User: How does a nanobody get a grip on a small protein whose surface mixes charged side chains with nonpolar ones? The target is a bacterial FeoA family protein.

Target sequence: MTTLRDMKSGDHGRVQGFDAGAPSYRRKLLSMGLTPGAEFQVIRVAPLGDPVEVRVRGCSISLRKDEAAALLVEGLS

Starting nanobody: EVQLVESGGGLVQPGGSLRLSCAASGFTITDYYMSWVRQAPGKGLEWIGEIERDGDTGYNPSLKSLVTISRDNSKNTLYLQMNSLRAEDTATYYCTAEFKDERRPRYVLYYWGQGTTVTVSS

A model of the two together, with the target as the first chain:
């Protein structure tokens, strides 16, 4: 199972969905532009894996590791 | 076969209102998360909001005062009411349905309609 938390700086990905085990983050992630089918790039992952900075829709956003774990992704290489 | 068909788009003047419809077939809309997204020309996808299986709605905070999502279960149809339309609301509007991926049950498959285009003339 691949989530945003599994990705590294410089990786490109596409949102596939949201982890059913963590439904409380769904609307926040959607409102930040992380809609299914949206493409993003991981800009920075802090040394402890938290926060994760991504670029989506021309904007940088920061996610905590719990939020990143709730975002199901497909890697794009 | 799952189908989603959006309708109700067209040309509307600034300040106007419009209701879009999404007729679903091949499944019952109350069994799934249903949502609206839009894409303005040259822009990325923007989530508008969703209606959950139990009827609870959630909206993009930037749009919540302008939109209302509803459904008519007897017609298996999802609606998007939009008010106080502006030129920046010009976009193609899509309805989506979220299905479980049978091979990876924590993952989802999103089905999309063809979209209906709304043009807000300035």
């Amino acid at each position: 199972m691949t989530t945003l938390r599994d990705m590294k700086s410089g990786d490109h990905g596409r949102v596939q969905g949201f982890d059913a085990g963590a439904p409380s983050y769904r609307r926040k992630l959607l409102s930040m532009g992380l809609t299914p089918g949206a493409e993003f790039q991981v800009i920075r992952v802090a040394p402890l894996g938290d926060p994760v900075e991504v670029r989506v829709r021309g904007c940088s956003i920061s996610l905590r590791k719990d939020e990143a774990a709730a975002l199901l992704v497909e890697g794009l290489s | 076969e799952v189908q989603l068909v959006e309708s109700g788009g067209g040309l509307v003047q600034p300040g106007g209102s419009l209701r879009l419809s999404c007729a679903a077939s091949g499944f019952t809309i109350t069994d799934y998360y249903m949502s609206w997204v839009r894409q303005a020309p040259g822009k990325g996808l923007e989530w508008i909001g969703e209606i959950e299986r139990d009827g609870d709605t959630g909206y993009n905070p930037s749009l919540k005062s302008l939109v209302t999502i509803s459904r008519d279960n007897s017609k298996n149809t999802l609606y998007l009411q939009m008010n106080s339309l502006r030129a920046e609301d010009t976009a193609t509007y899509y309805c989506t349905a979220e299905f479980k991926d049978e091979r990876r049950p924590r993952y989802v498959l999103y089905y999309w309609g063809q979209g209906t285009t709304v043009t807000v003339s300035s």

Expert: It has to cover nonpolar surface while finding partners for any charges it shields from water. The structures and outcomes here are computed predictions, plausible but untested by experiment. The starting design has no reliably predicted binding pose. Each variant is built on and compared with the incumbent, the best design so far. Numbering is sequential along each chain, with no antibody scheme.

User: What's the verdict on R106Y, in the binder's CDR3?

Expert: With no settled starting pose, R106 has no assignable partner. The prediction is unfavourable, with weaker binding. Trading the positive charge for an aromatic ring leaves the pose uncertain, so contacts offer no explanation.

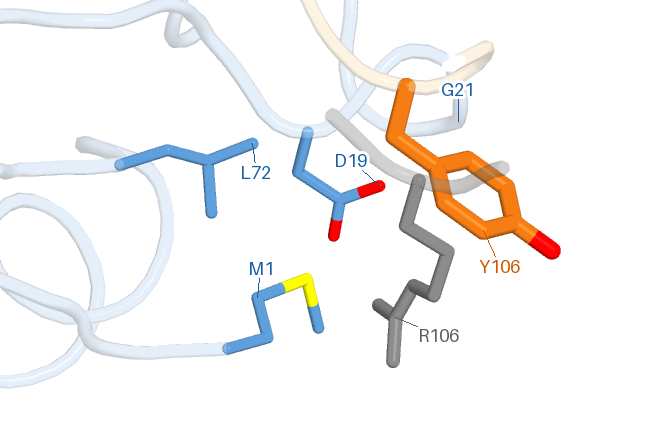
Binder mutation R106Y, with the old side chain gray, the new one orange, and target residues M1, D19, G21 and L72 blue. Only one of the repeated predictions is pictured each time, with dashes for its possible hydrogen bonds; the text goes by what most predictions agree on, which may be fewer bonds.

User: Tell me whether the E50T variant gains or loses affinity for the target.

Expert: The contacts of E50, in CDR2, are likewise unknown, and the variant is predicted to lose affinity. Threonine is shorter and uncharged, but without a dependable pose the cause stays open.

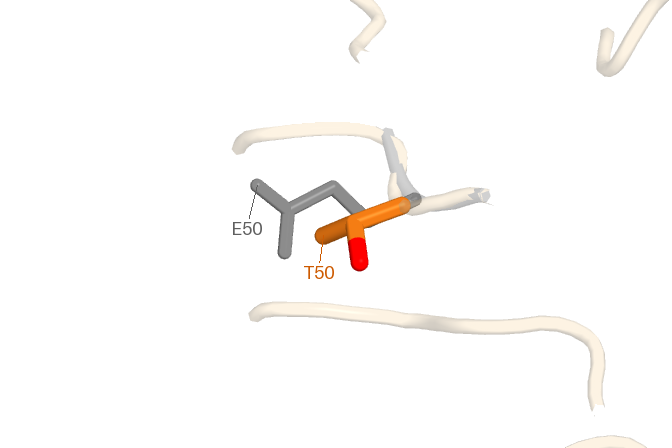
E50T, with the old binder laid onto the new pose and no target residue near enough to draw.

User: Estimate whether E50W+Y107V improves, impairs, or maintains binding.

Expert: Neither E50 nor CDR3's Y107 has a defined contact, and the pair likely impairs binding in the model. One loop gains a ring, the other loses one, and no clear pose emerges. Their effects can't be separated.

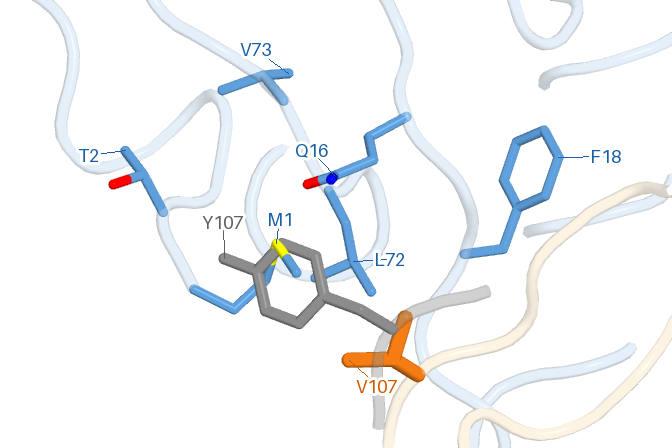
Y107V, with target residues M1, T2, Q16, F18, L72 and V73.

User: Is the E50W+T57W variant a weaker or stronger partner for the target?

Expert: These CDR2 residues have no established partners in the incumbent. The variant is weaker, it appears from the prediction. Two tryptophans add plenty of aromatic surface, yet the binder's placement remains doubtful.

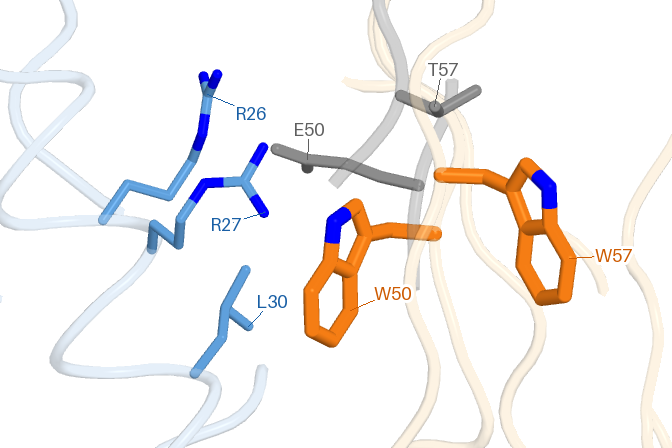
E50W+T57W, with target residues R26, R27 and L30.

User: Does R106N hurt binding?

Expert: R106 still can't be placed against the target, and yes, the mutation is expected to hurt. Asparagine brings no trustworthy pose either. Both it and tyrosine remove a positive charge, which hints that the charge is useful.

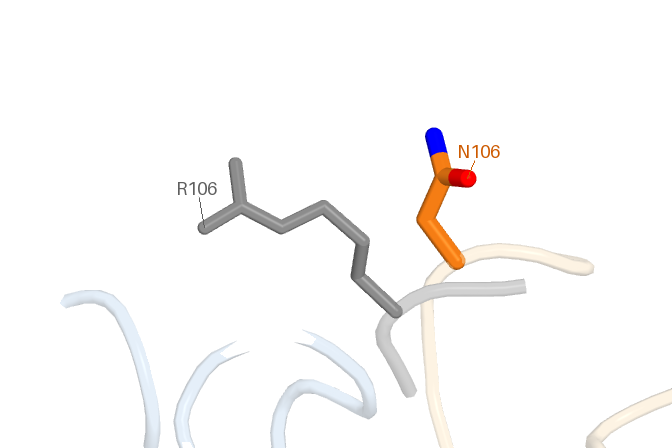
R106N, with the old binder overlaid on the new pose and no target residue within drawing range.

User: G58F+V108I changes CDR2 and CDR3, at positions with no defined contacts. Does it improve binding to the target?

Expert: Yes, predicted binding improves, and this variant becomes the incumbent. A credible pose appears: binder F58 lies against target R27, and binder I108 against target F18 and A20. A ring can rest along an arginine, and isoleucine offers a nonpolar patch one more carbon than valine does. Either could help, and since they arrive together, neither gets sole credit.

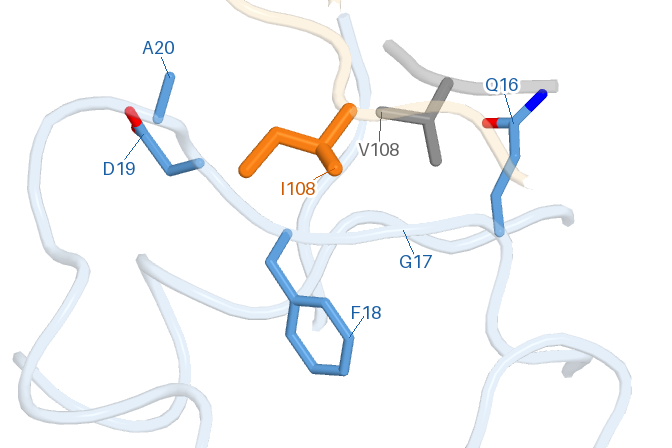
V108I, with target residues Q16, G17, F18, D19 and A20.

User: What's the verdict on I108M, at that contact with target F18 and A20?

Expert: Unfavourable, with weaker computed binding, and the pose becomes uncertain again. Methionine is also nonpolar, so the stiffer, branched shape of isoleucine may be what suits this spot.

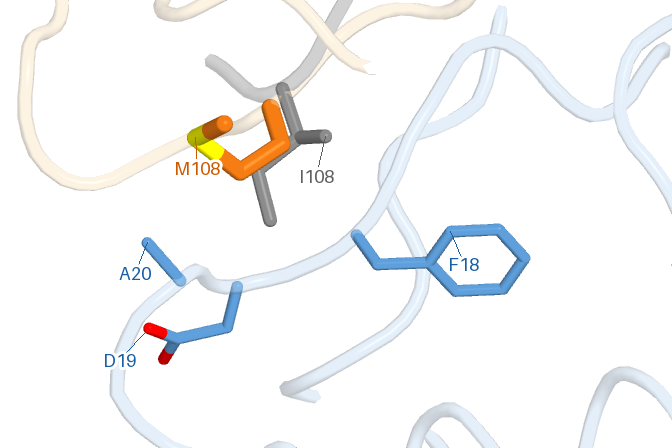
I108M, with target residues F18, D19 and A20.

User: Tell me whether E52W+Y110F gains or loses affinity.

Expert: In CDR2, E52 forms a salt bridge with target R27, while CDR3's Y110 rests on target F18 and P36. The variant loses a great deal of predicted affinity and has no reliable pose. Breaking the salt bridge is a plausible cause, but tryptophan's bulk or the missing tyrosine hydroxyl could also contribute.

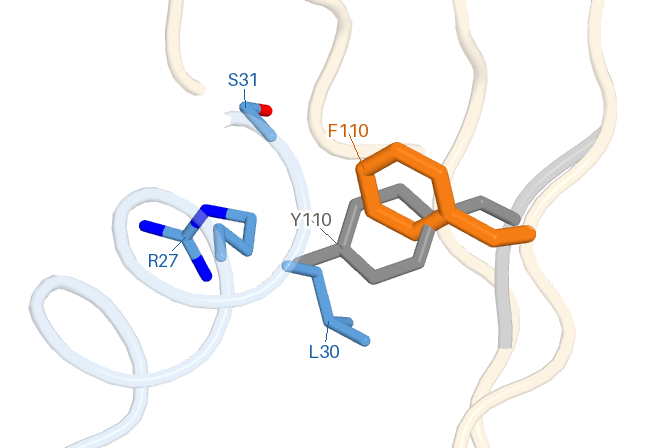
Y110F, with the old binder laid onto the new pose, and target residues R27, L30 and S31.

User: Estimate whether Y107E improves, impairs, or maintains binding.

Expert: Binder Y107 leans on L72, in a target strand. The mutation likely impairs binding, and the model no longer places the binder with confidence. A carboxylate is presumably a poor substitute for a ring beside leucine, which can't repay it for lost water.

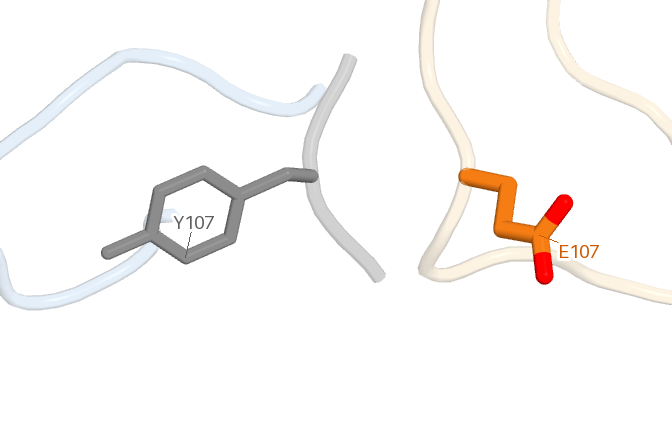
Y107E, with the old binder superposed on the new pose and no target residue close enough to show.

User: Is the F58D variant a weaker or stronger partner, given that binder F58 sits against target R27?

Expert: Much weaker, according to the prediction, and without a settled pose. Aspartate might seem a natural match for arginine, but it is short and lacks a broad face. Binder E52 already pairs with that arginine, so position 58 probably serves better by supplying packing.

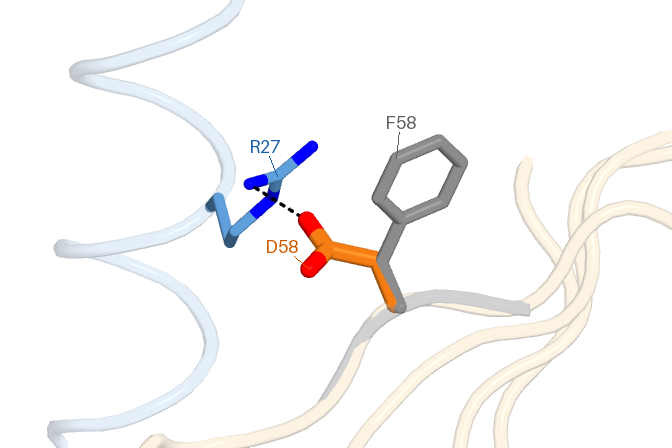
F58D, with the old binder laid onto the new pose, and target residue R27.

User: K100, in the binder's CDR3, only grazes target A20. Does K100L hurt binding?

Expert: No, it is predicted to help greatly, and it joins G58F+V108I in the incumbent. L100 packs against R26, on a target helix. The likely benefit is that a positive charge no longer sits near that arginine, with the packing perhaps adding to it.

The loop's contacts also shift. Binder P105 takes over from R106 the backbone hydrogen bond to target A20, and packs there too. Binder R106 replaces Y107 against target L72, and binder I108 leaves target A20.

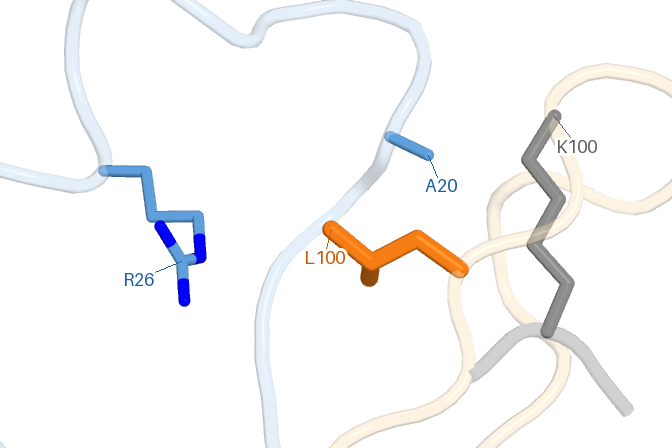
K100L, with target residues A20 and R26.

User: Does Y33W improve binding to the target?

Expert: Y33, in CDR1, also lies against target R26. The mutation makes predicted binding far worse, and no dependable pose remains. Tryptophan keeps the aromatic character, so its larger ring may not fit, or the tyrosine hydroxyl may matter.

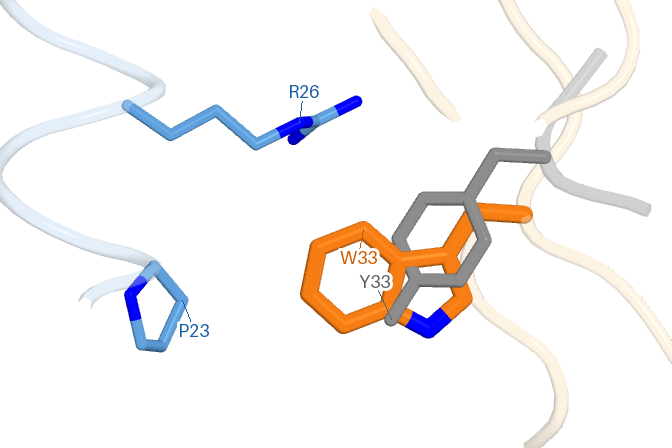
Y33W, with target residues P23 and R26.

User: What's the verdict on P105V, where the binder's proline touches target A20 and bonds to its backbone?

Expert: Unfavourable, with weaker modelled binding. Valine keeps both contacts, and binder Y107 gains a backbone hydrogen bond to target F18, plus packing against F18 and A20. However, binder Y33 and L100 come away from target R26, and binder R106 loses a salt bridge with target D19. Proline's rigidity may hold the loop in a shape that serves the wider interface.

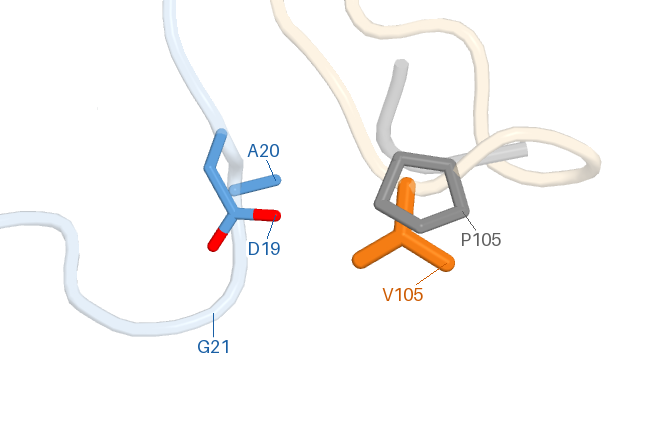
P105V, with target residues D19, A20 and G21.

User: Tell me whether P105H, replacing the same proline against target A20, gains or loses affinity.

Expert: It is expected to lose affinity. Histidine also keeps both A20 contacts. Binder Y107 gains the backbone bond to target F18, and framework W47 gains contact with target R27 and S31. Meanwhile, binder Y33, L45 and E46 lose their packing against target R26, G37 and R57, respectively. Two unlike replacements both disturb distant contacts, which supports a shaping role for proline.

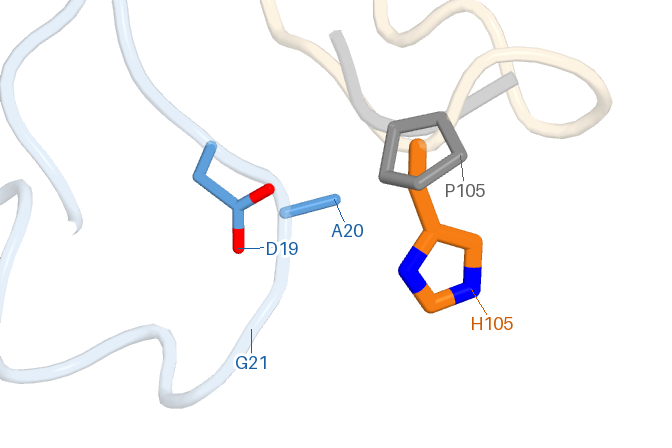
P105H, with target residues D19, A20 and G21.

User: Estimate whether I108P improves, impairs, or maintains binding.

Expert: In this incumbent, I108 nestles against target M1, Q16 and L72. Proline likely impairs binding severely in the model. It only brushes target Q16 and G17, while binder L100 loses target R26 and binder P105 loses both contacts with target A20. Proline probably fills less of the space and bends the loop away from its other partners.

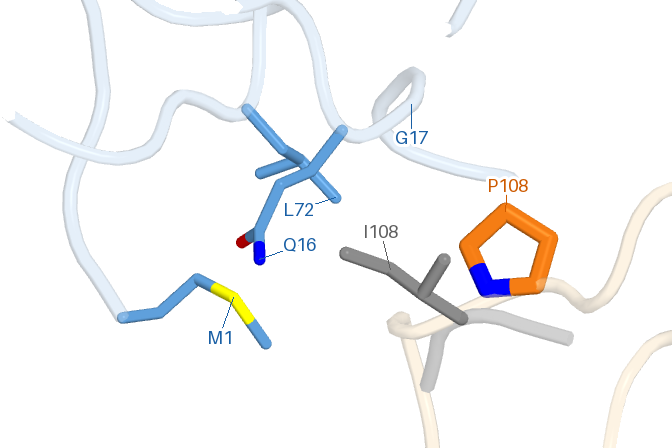
I108P, with target residues M1, Q16, G17 and L72.

User: Is the E98D+R106A variant a weaker or stronger partner for the target?

Expert: Both CDR3 residues form salt bridges, E98 with target R26 and R106 with target D19, and R106 also contacts target M1 and L72. The variant appears far weaker in the prediction, with its pose unresolved. Aspartate keeps the charge but shortens the reach, and alanine gives up both charge and most of the side chain. Either loss could be responsible.

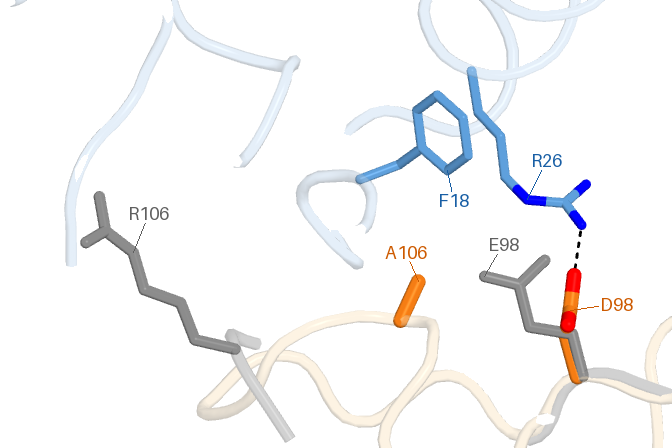
E98D+R106A, with the old binder overlaid on the new pose, and target residues F18 and R26.

User: Binder L100 rests against target R26. Does L100I hurt binding?

Expert: No, it helps predicted binding, and this variant becomes the incumbent. I100 only skims target A20 and R26, and binder R106 loses its contact with target M1, so the contacts don't explain the gain. They do suggest that leucine's advantage over lysine owes more to removing the charge than to close packing against R26.

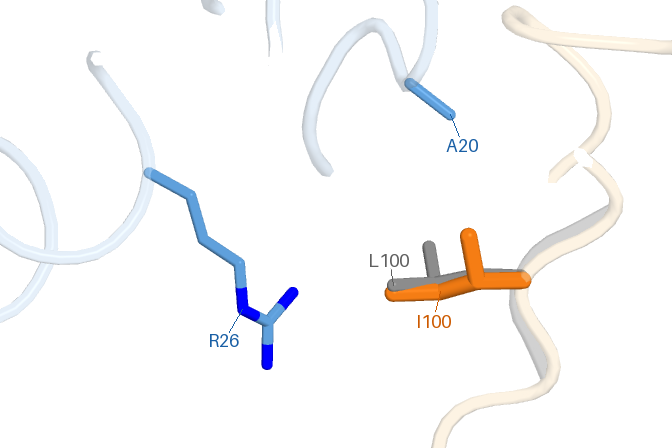
L100I, with target residues A20 and R26.

User: Which design is best overall?

Expert: The one carrying G58F+V108I+K100I relative to the start. It is predicted to bind far better than the starting nanobody, with moderate confidence in its interface.

Final sequence: EVQLVESGGGLVQPGGSLRLSCAASGFTITDYYMSWVRQAPGKGLEWIGEIERDGDTFYNPSLKSLVTISRDNSKNTLYLQMNSLRAEDTATYYCTAEFIDERRPRYILYYWGQGTTVTVSS

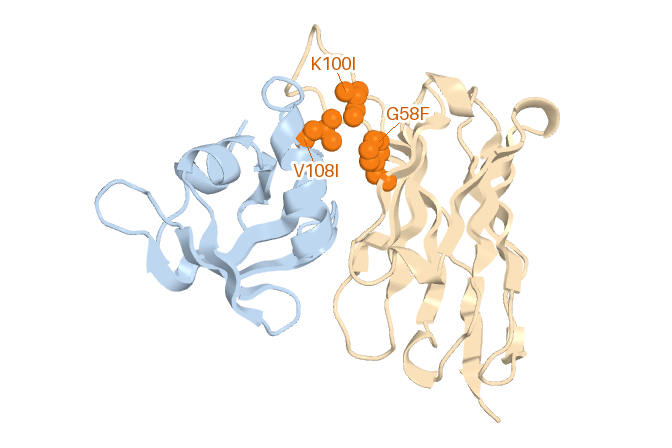
The whole final complex, with the target pale blue, the binder pale orange, and side chains that differ from the start as orange spheres.

User: What does this target want from a binder?

Expert: The predictions favor acids and aromatic rings around its helical arginines. Target R26 pairs with binder E50 and E98 and lies against Y33, while target R27 pairs with binder E52 and lies against F58. Nearby, binder position 100 does best with an uncharged, branched side chain, isoleucine ahead of leucine.

Along CDR3, they favor proline at 105, bonded to the backbone of target A20, and arginine at 106, reaching target D19 and L72. Isoleucine at 108 covers target M1, Q16 and L72, and binder Y110 meets target P36. The framework adds contacts that no mutation tests: G44, L45 and E46 with target R57, L45 with target G37, W47 with target L30, and N60 with target S31.

The predictions argue against lysine at binder position 100, aspartate at 58, glutamate at 107, tryptophan at 33, and methionine or proline at 108. They also favor leaving the salt bridges and P105 intact, since a replacement can keep its local contacts and still cost the binder others across the interface.